# Mutating an antibody against pyrroline-5-carboxylate reductase

On pyrroline-5-carboxylate reductase, this antibody Fv covers the face of a helix, the strand that follows it and a few nearby loops. All structures and outcomes here come from a computer model and have not been tested experimentally.

Target: MKATLSQAISTKLFVSILAGTTLEVLKQVGSVADLITLQCKIQFGKLCEVITGARVIRVMANTPMLVGAGVSVYAGGHNATSEDLTMVGSLLSVVGISEMVPEYLINAAGALAGCGPAFVYIIIEALSDGAVKMGLPRAMATQFSAQTVLGAAKMVLQTGKHPAQLKDEVCSAGGSTITGVHAMECGGVRNALMNAVEAAAIRSAELCPKK

Starting antibody: VH: QVQLVQSGAEVKKPGASVKVSCKASGYTYTSYFISWVRQAPGQGLEWMGVIASDGKASYAQKLQGRVTMTTDTSTSTAYMELRSLRSDDTAVYYCARYRNGGLDVWGQGTTVTVSS VL: DIQMTQSPSSLSASVGDRVTITCRASEDILMVLSWYQQKPGKAPKLLIYAANRLQTGVPSRFSGSGSGTDFTLTISSLQPEDFATYYCQQLLPSHTFGQGTKLEIK

In silico complex, binder last:
Amino acid sequence: MKATLSQAISTKLFVSILAGTTLEVLKQVGSVADLITLQCKIQFGKLCEVITGARVIRVMANTPMLVGAGVSVYAGGHNATSEDLTMVGSLLSVVGISEMVPEYLINAAGALAGCGPAFVYIIIEALSDGAVKMGLPRAMATQFSAQTVLGAAKMVLQTGKHPAQLKDEVCSAGGSTITGVHAMECGGVRNALMNAVEAAAIRSAELCPKK
Amino acid sequence: QVQLVQSGAEVKKPGASVKVSCKASGYTYTSYFISWVRQAPGQGLEWMGVIASDGKASYAQKLQGRVTMTTDTSTSTAYMELRSLRSDDTAVYYCARYRNGGLDVWGQGTTVTVSS
Amino acid sequence: DIQMTQSPSSLSASVGDRVTITCRASEDILMVLSWYQQKPGKAPKLLIYAANRLQTGVPSRFSGSGSGTDFTLTISSLQPEDFATYYCQQLLPSHTFGQGTKLEIK
Repeated sequence: MKATLSQAISTKLFVSILAGTTLEVLKQVGSVADLITLQCKIQFGKLCEVITGARVIRVMANTPMLVGAGVSVYAGGHNATSEDLTMVGSLLSVVGISEMVPEYLINAAGALAGCGPAFVYIIIEALSDGAVKMGLPRAMATQFSAQTVLGAAKMVLQTGKHPAQLKDEVCSAGGSTITGVHAMECGGVRNALMNAVEAAAIRSAELCPKK
Repeated sequence: QVQLVQSGAEVKKPGASVKVSCKASGYTYTSYFISWVRQAPGQGLEWMGVIASDGKASYAQKLQGRVTMTTDTSTSTAYMELRSLRSDDTAVYYCARYRNGGLDVWGQGTTVTVSS
Repeated sequence: DIQMTQSPSSLSASVGDRVTITCRASEDILMVLSWYQQKPGKAPKLLIYAANRLQTGVPSRFSGSGSGTDFTLTISSLQPEDFATYYCQQLLPSHTFGQGTKLEIK
């Protein structure tokens, strides 16, 4: 593999990795001898211009890739080839979901993927607190809350069913689940999450230089 | 509903060319690559190449020089043209969407028969 | 090009059996491998990507494992609809396929 990869990528390929992806993670799935990691706040196109003729792929990934459950988005610069992009996409798919996006979407998609884990950690904590309030020991409440979130996410991904359908399938007539869902609606949980994603995306765009 | 719909079956003589179309719908066409794969009667799958929405393509070495892949983003349609046809080019030709390290959506296939 | 060799070329099994199919790469491909199912007269269907990740909508009786050069597709409890030909594919350079494994159900 190293000899084949060296022959296939004898020309340097630059991968700009932001938020939660390190060179050590890429080394664990295989070495790319000329891969150089650049941390950059600048517009993707400016990086390409500074390194004349360089093939650059910008990657935005999240920390759950450390457990093989990450989300990555990537975009190619002016000189990146289809071979470069498929190579990076294939490598990223080993540690989670990877999607190519046009450059103008990388901040919005990256805000969801990069900031989203924090939003979900708050959700796990809130569920755990609710269970503790109702009598569960803290260690059990946290473990069960994390496993419940993991299981729900797996149901959405593996079945392909709309989240609303999966939700309804858990709700019996007049039962405890629909009662809890109503309390969540009264608390505005949908509005809070939509606003969190919007705020994160706006702030991400503010941190970039003008176009 | 994500789908790839290919053009109809073709019968060709040796030395001719064939151009197969693949129309995509139900997803953002410009975000994904289209791969072309063929299968001779009773044989396995053979990768032919891949094309990005910007028109850049990479081809299997065996077919380099005889195959051209193109795309039209205004119609969300990919094309594969195979020139200088031989009888061993008789196969079903598939287009498929490359996503996430796999070919996750496939066209229905286009039968190309090369006979004298 | 990286050669992909599948074993066995064909096999017969009964409903309920655990079935394994192997795929060997001529070079280290890390975990960049996918598995496909093809029924006669139909286009292939993606089952597994990145060696062990289940594609959406694929039954959980299918699983994949392996890294480097040796990979395995497992069907934990064979069903009548699993009669098909199975292909592996590496997706680093040249995206080559294995030659296929035909699974016949007794």

Antibody residues carry HC (heavy chain) or LC (light chain), and all others belong to the target. Numbering is sequential along each chain. Each variant is built on, and compared with, the best design so far, called the reference.

## What does HC Gly101→Leu + LC Leu91→Thr do?

The variant underperforms in silico and cannot be placed reliably on the target. In the reference, HC Gly101 in CDR-H3 grazes Ser90 and Ser93, while the backbone of LC Leu91 in CDR-L3 hydrogen-bonds to Ser90. A leucine may crowd the helix where glycine fits, but either mutation could be responsible.

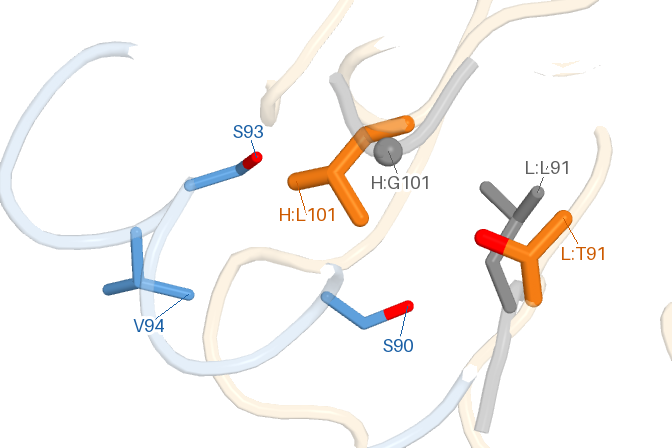
HC Gly101→Leu + LC Leu91→Thr near Ser90, Ser93 and Val94, with old side chains gray, new ones orange and target residues blue. The close-ups each come from a single predicted structure, whose polar contacts are dashed; the text follows the consensus of the predictions, so the two can differ.

## How does LC Glu27→Gln + LC Asp28→Val fare?

The modelled interaction gets weaker, with no dependable binding arrangement. The pair removes two negative charges from CDR-L1, but neither original residue touches the target consistently, so contacts do not explain the loss.

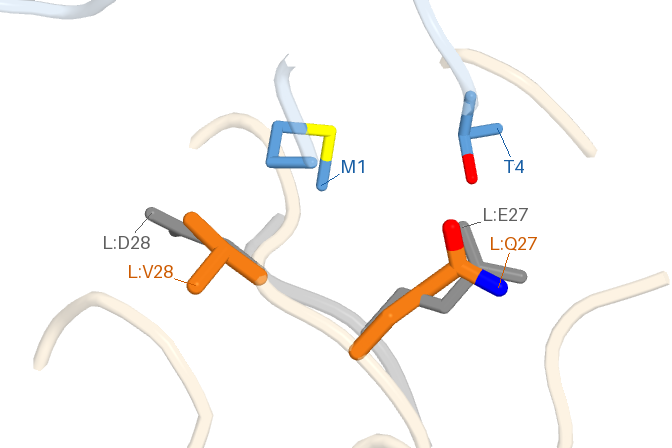
LC Glu27→Gln + LC Asp28→Val, overlaid on the reference pose, near Met1 and Thr4.

## What comes of HC Tyr32→Thr + LC Leu30→Phe?

This variant outperforms the reference by a wide margin in silico and replaces it. In CDR-H1, HC Tyr32 packs against and hydrogen-bonds to Glu99, whereas threonine only brushes Met100. LC position 30, in CDR-L1, stays in light contact around Val29 and Leu91.

Elsewhere, HC Ser31 settles against Met100 and Val101, and the HC Val50 backbone bonds to Ser82, while LC Gly57 loses a backbone bond to Gln158. Removing the bulky tyrosine may let the heavy chain sit better, though neither mutation is tested alone.

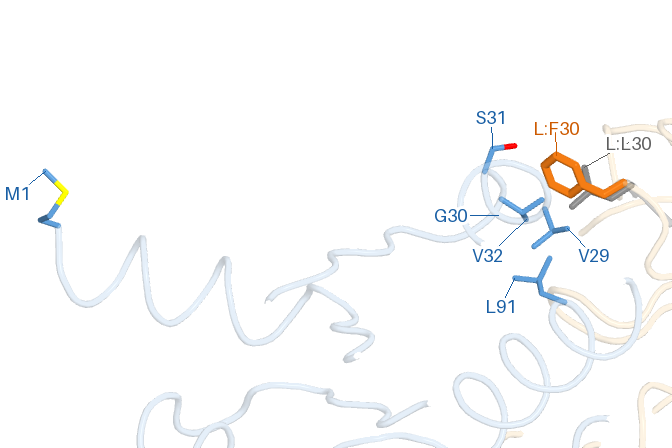
LC Leu30→Phe beside Val29, Gly30, Ser31 and Leu91.

## What happens with HC Tyr98→Ser + HC Asn100→Met?

The modelled interaction gets much weaker. HC Tyr98 in CDR-H3 lies against Thr86 and hydrogen-bonds to Ser90 and the helix backbone; serine keeps none of this, probably for lack of reach. Methionine packs along Ser93, Ile97 and Ser98 and bonds to Ser93 through its backbone, but gives up asparagine's hydrogen bonds to Ser98. Both polar attachments go together, so their shares of the loss are unknown.

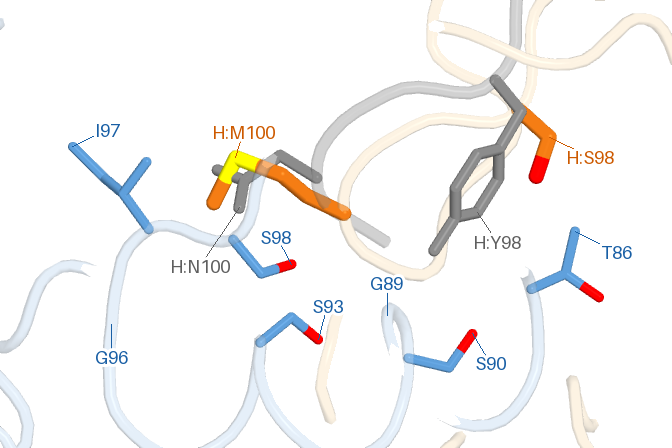
HC Tyr98→Ser + HC Asn100→Met facing Thr86, Ser90, Ile97 and Ser98.

## Where does HC Asn100→Gln + LC Pro93→Arg lead?

It outperforms in silico and becomes the reference. Glutamine keeps the amide but reaches one carbon further, trading bonds to Ser98 for a bond to the Gly96 backbone and packing against Ile97. That reach may suit the strand. LC Arg93 in CDR-L3 only skims Glu83, as proline does, yet neighbouring LC Leu92 gains contact with Met87, so either mutation may contribute.

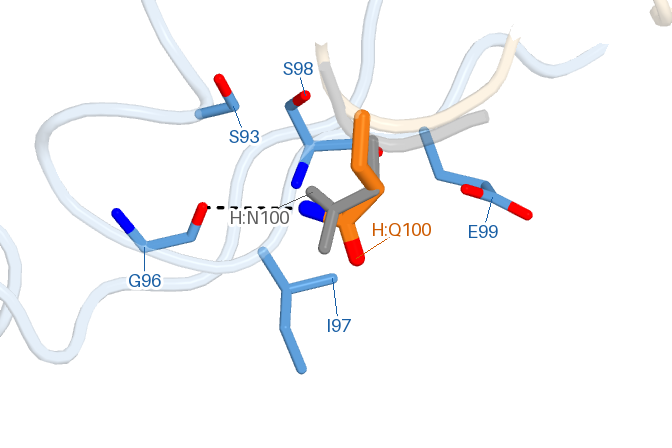
HC Asn100→Gln beside Gly96, Ile97 and Ser98.

## What is the effect of HC Ser31→Pro + LC Leu92→Arg?

The variant underperforms in silico. Proline in CDR-H1 loses serine's packing against Met100 and Val101. Arginine in CDR-L3 forms a salt bridge with Asp34, but abandons leucine's contacts with Met87 and Leu91. The charge pair apparently does not make up for the lost packing.

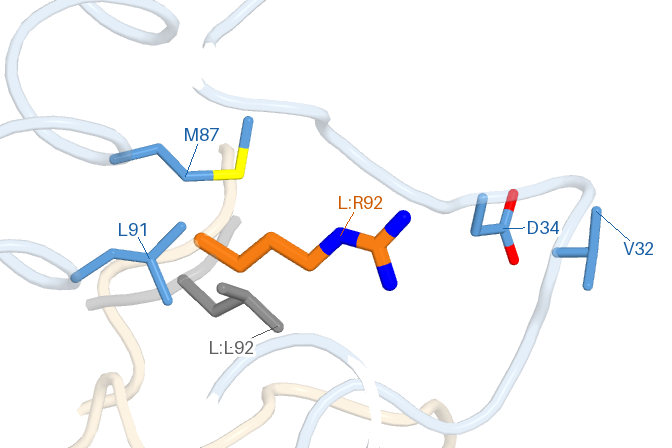
LC Leu92→Arg among Val32, Asp34, Met87 and Leu91.

## How does HC Tyr98→Trp + HC Gln100→Asn compare?

Here the modelled interaction gets weaker. Tryptophan covers Thr86, Gly89 and Ser90 but makes none of tyrosine's hydrogen bonds, suggesting that an aromatic ring alone is not enough. Asparagine regains its bonds to Ser98 and loses the Gly96 and Ile97 contacts, which may also cost something.

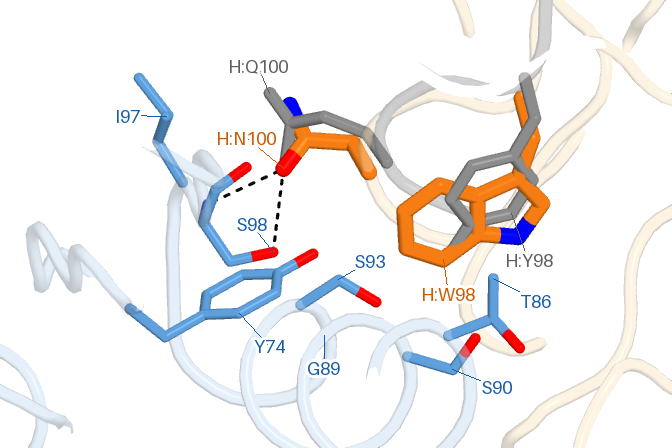
HC Tyr98→Trp + HC Gln100→Asn near Thr86, Ser90, Ile97 and Ser98.

## What follows from HC Gln100→Trp + LC Ala50→Met?

This pair underperforms badly in silico. Tryptophan bonds to the Ser98 backbone but drops glutamine's contacts with Gly96 and Ile97. In CDR-L2, alanine rests against Val94, while methionine lies against Ser90 instead. HC Ser31 also loses its hold on Met100 and Val101, hinting that the added bulk shifts the antibody.

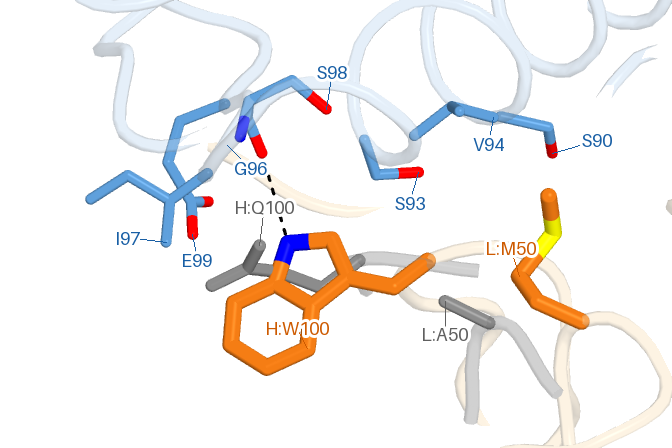
HC Gln100→Trp + LC Ala50→Met near Ser90, Val94, Ile97 and Ser98.

## What does LC Phe30→His + LC Ser94→Thr change?

The modelled interaction is about the same, so the reference stays. Histidine keeps phenylalanine's contact with Leu91, loses Val32 and adds a hydrogen bond to Ser31, plausibly an even trade. LC position 94 in CDR-L3 bonds to Glu83 through its backbone, which threonine offers just as serine does.

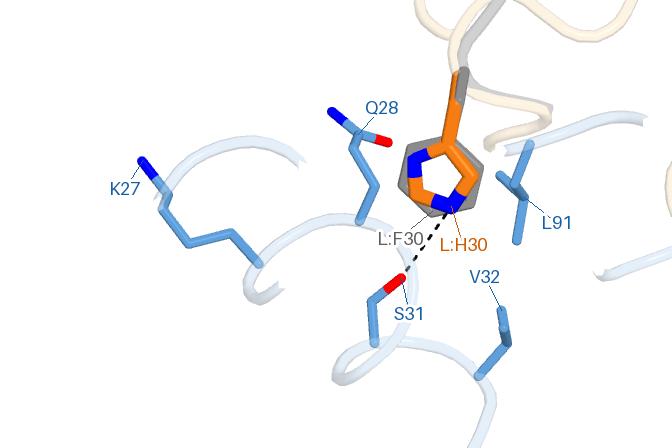
LC Phe30→His beside Ser31, Val32 and Leu91.

## How does HC Phe33→Trp + HC Arg99→Ser turn out?

A much weaker modelled interaction results. Tryptophan in CDR-H1 keeps phenylalanine's contacts with Leu85, Thr86 and Met100 and adds Ser82. In CDR-H3, short, neutral serine cannot replace arginine's salt bridge to Glu99. That loss is a likely cause, although the larger ring may contribute, and HC Ser31 again leaves Met100 and Val101.

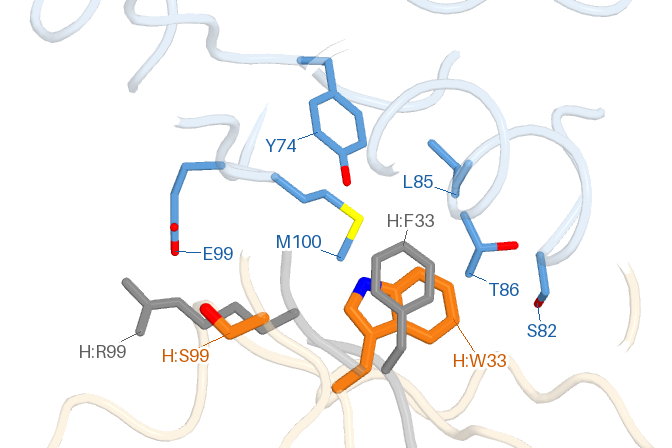
HC Phe33→Trp + HC Arg99→Ser facing Leu85, Thr86, Glu99 and Met100.

## What about HC Phe33→His + LC Met31→Leu?

In silico, the variant underperforms heavily. Histidine still meets Leu85, Thr86 and Met100, and leucine in CDR-L1 meets Val94 as methionine does, though HC Ser31 loses its packing. These contacts hardly explain so large a drop. A polar ring may suit this mostly hydrophobic patch poorly, or branched leucine may fit less well than flexible methionine.

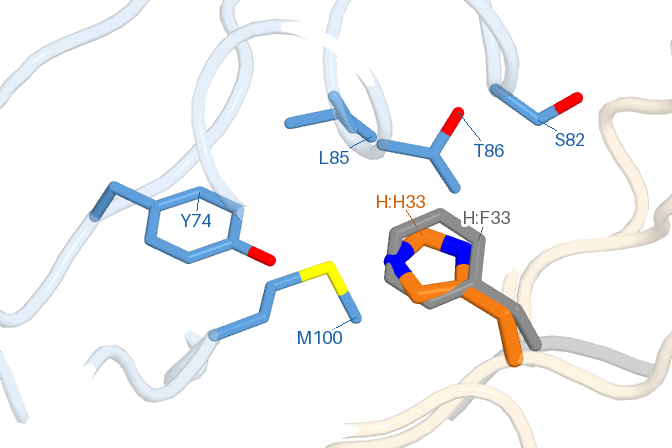
HC Phe33→His beside Leu85, Thr86 and Met100.

## What does HC Phe33→Ile + HC Gly55→Gln bring?

The modelled interaction gets stronger, making this the new reference. Isoleucine keeps Thr86 and Met100 but releases Leu85. Glutamine in CDR-H2 takes over that contact from a position where glycine has no lasting partner. HC Val50 and HC Ala52 now pack against Ser82, with HC Ala52 supplying the backbone bond in place of HC Val50. The smaller hydrophobic residue may let CDR-H2 close in, but the credit belongs to the pair.

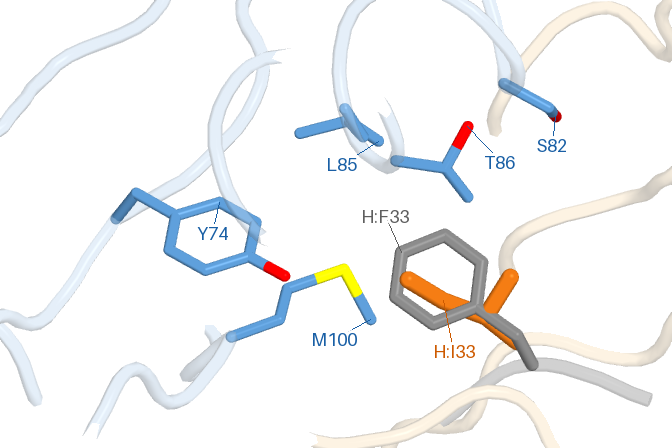
HC Phe33→Ile near Ser82, Leu85, Thr86 and Met100.

## How does HC Gln100→Ile + LC Ser94→Pro perform?

It underperforms in silico. In the current reference, HC Gln100 packs against Ile97 and Ser98 and bonds to the Ser98 backbone; isoleucine has no polar tip and only grazes the strand. Proline lacks a backbone NH, which may explain why the bond from LC position 94 to Glu83 disappears. Either loss could matter.

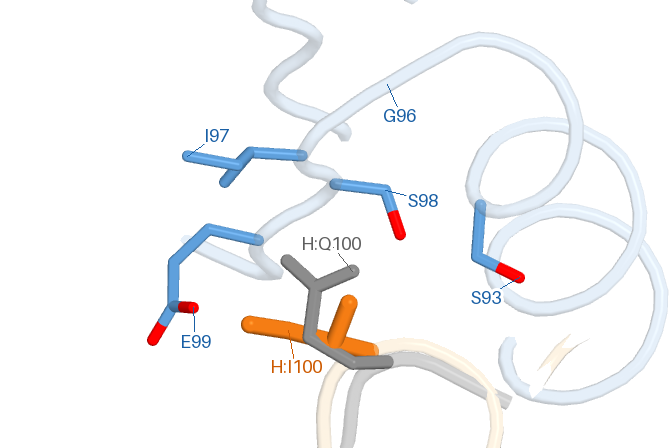
HC Gln100→Ile beside Ile97, Ser98 and Glu99.

## What results from LC Phe30→Tyr + LC Leu91→Gln?

The variant performs on a par with the reference in silico and is not kept. Before and after, LC position 30 just brushes Leu91, and LC position 91 skims Thr86, Met87 and Ser90. Such loose contacts probably leave room for the added polar groups.

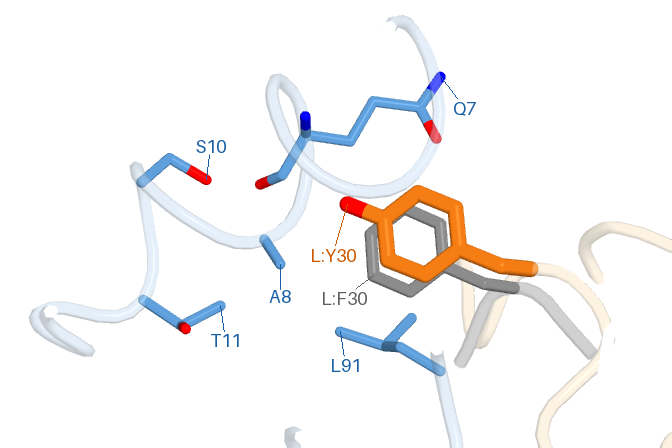
LC Phe30→Tyr near Gln7, Thr11 and Leu91.

## What does HC Ser31→Thr + HC Lys56→Glu do?

The modelled interaction is essentially unchanged, and the reference stands. Threonine turns slight contact with Met100 and Pro102 into packing, with no evident benefit. HC position 56 in CDR-H2 holds Ser82 through its backbone, which probably explains why reversing its charge is tolerated.

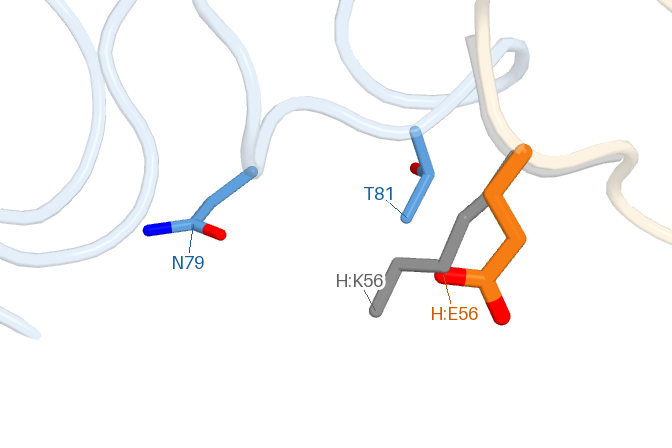
HC Lys56→Glu near Asn79 and Thr81.

## Which design comes out best?

The best design carries HC Tyr32→Thr + HC Phe33→Ile + HC Gly55→Gln + HC Asn100→Gln + LC Leu30→Phe + LC Pro93→Arg. It far outperforms the starting antibody in silico, and its interface is predicted with confidence.

Its sequence: VH: QVQLVQSGAEVKKPGASVKVSCKASGYTYTSTIISWVRQAPGQGLEWMGVIASDQKASYAQKLQGRVTMTTDTSTSTAYMELRSLRSDDTAVYYCARYRQGGLDVWGQGTTVTVSS VL: DIQMTQSPSSLSASVGDRVTITCRASEDIFMVLSWYQQKPGKAPKLLIYAANRLQTGVPSRFSGSGSGTDFTLTISSLQPEDFATYYCQQLLRSHTFGQGTKLEIK

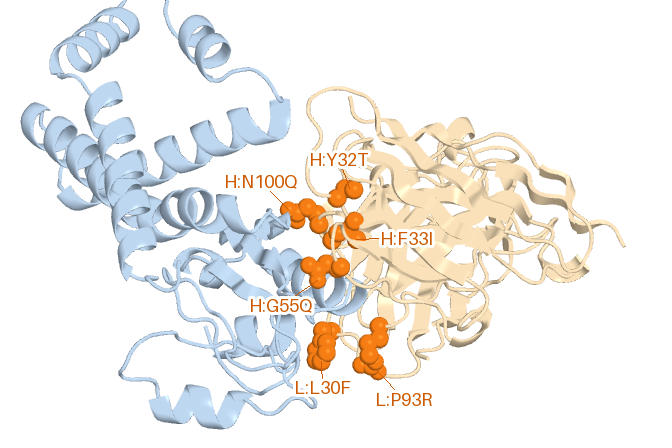
The whole final complex, with the target pale blue, the antibody pale orange and side chains that differ from the start as orange spheres.

## What does this target want from a binder?

Because the mutations come in pairs, single-position preferences are inferences. In CDR-H3, the predictions favor tyrosine at HC 98 to pack and hydrogen-bond at Thr86 and Ser90, arginine at HC 99 to pair with Glu99, and glutamine's long amide at HC 100 along Ile97 and Ser98.

Around Ser82, Leu85 and Met100, they favor small threonine at HC 32 and compact, hydrophobic isoleucine at HC 33, together with glutamine at HC 55. On the light chain, they favor LC Met31 and small LC Ala50 against Val94, and hydrophobic LC Leu92 against Met87 and Leu91. Hydrogen bonds from HC Ser58, LC Arg53 and LC His95, and from the backbones of HC Ala52, HC Lys56 and LC Ser94, complete the interface.

The predictions tolerate other rings at LC 30 and a charge reversal at HC 56. They disfavor variants that strip CDR-H3 of its polar groups, add bulk at HC 101 or LC 50, put tryptophan or histidine at HC 33, or place proline at HC 31 or LC 94.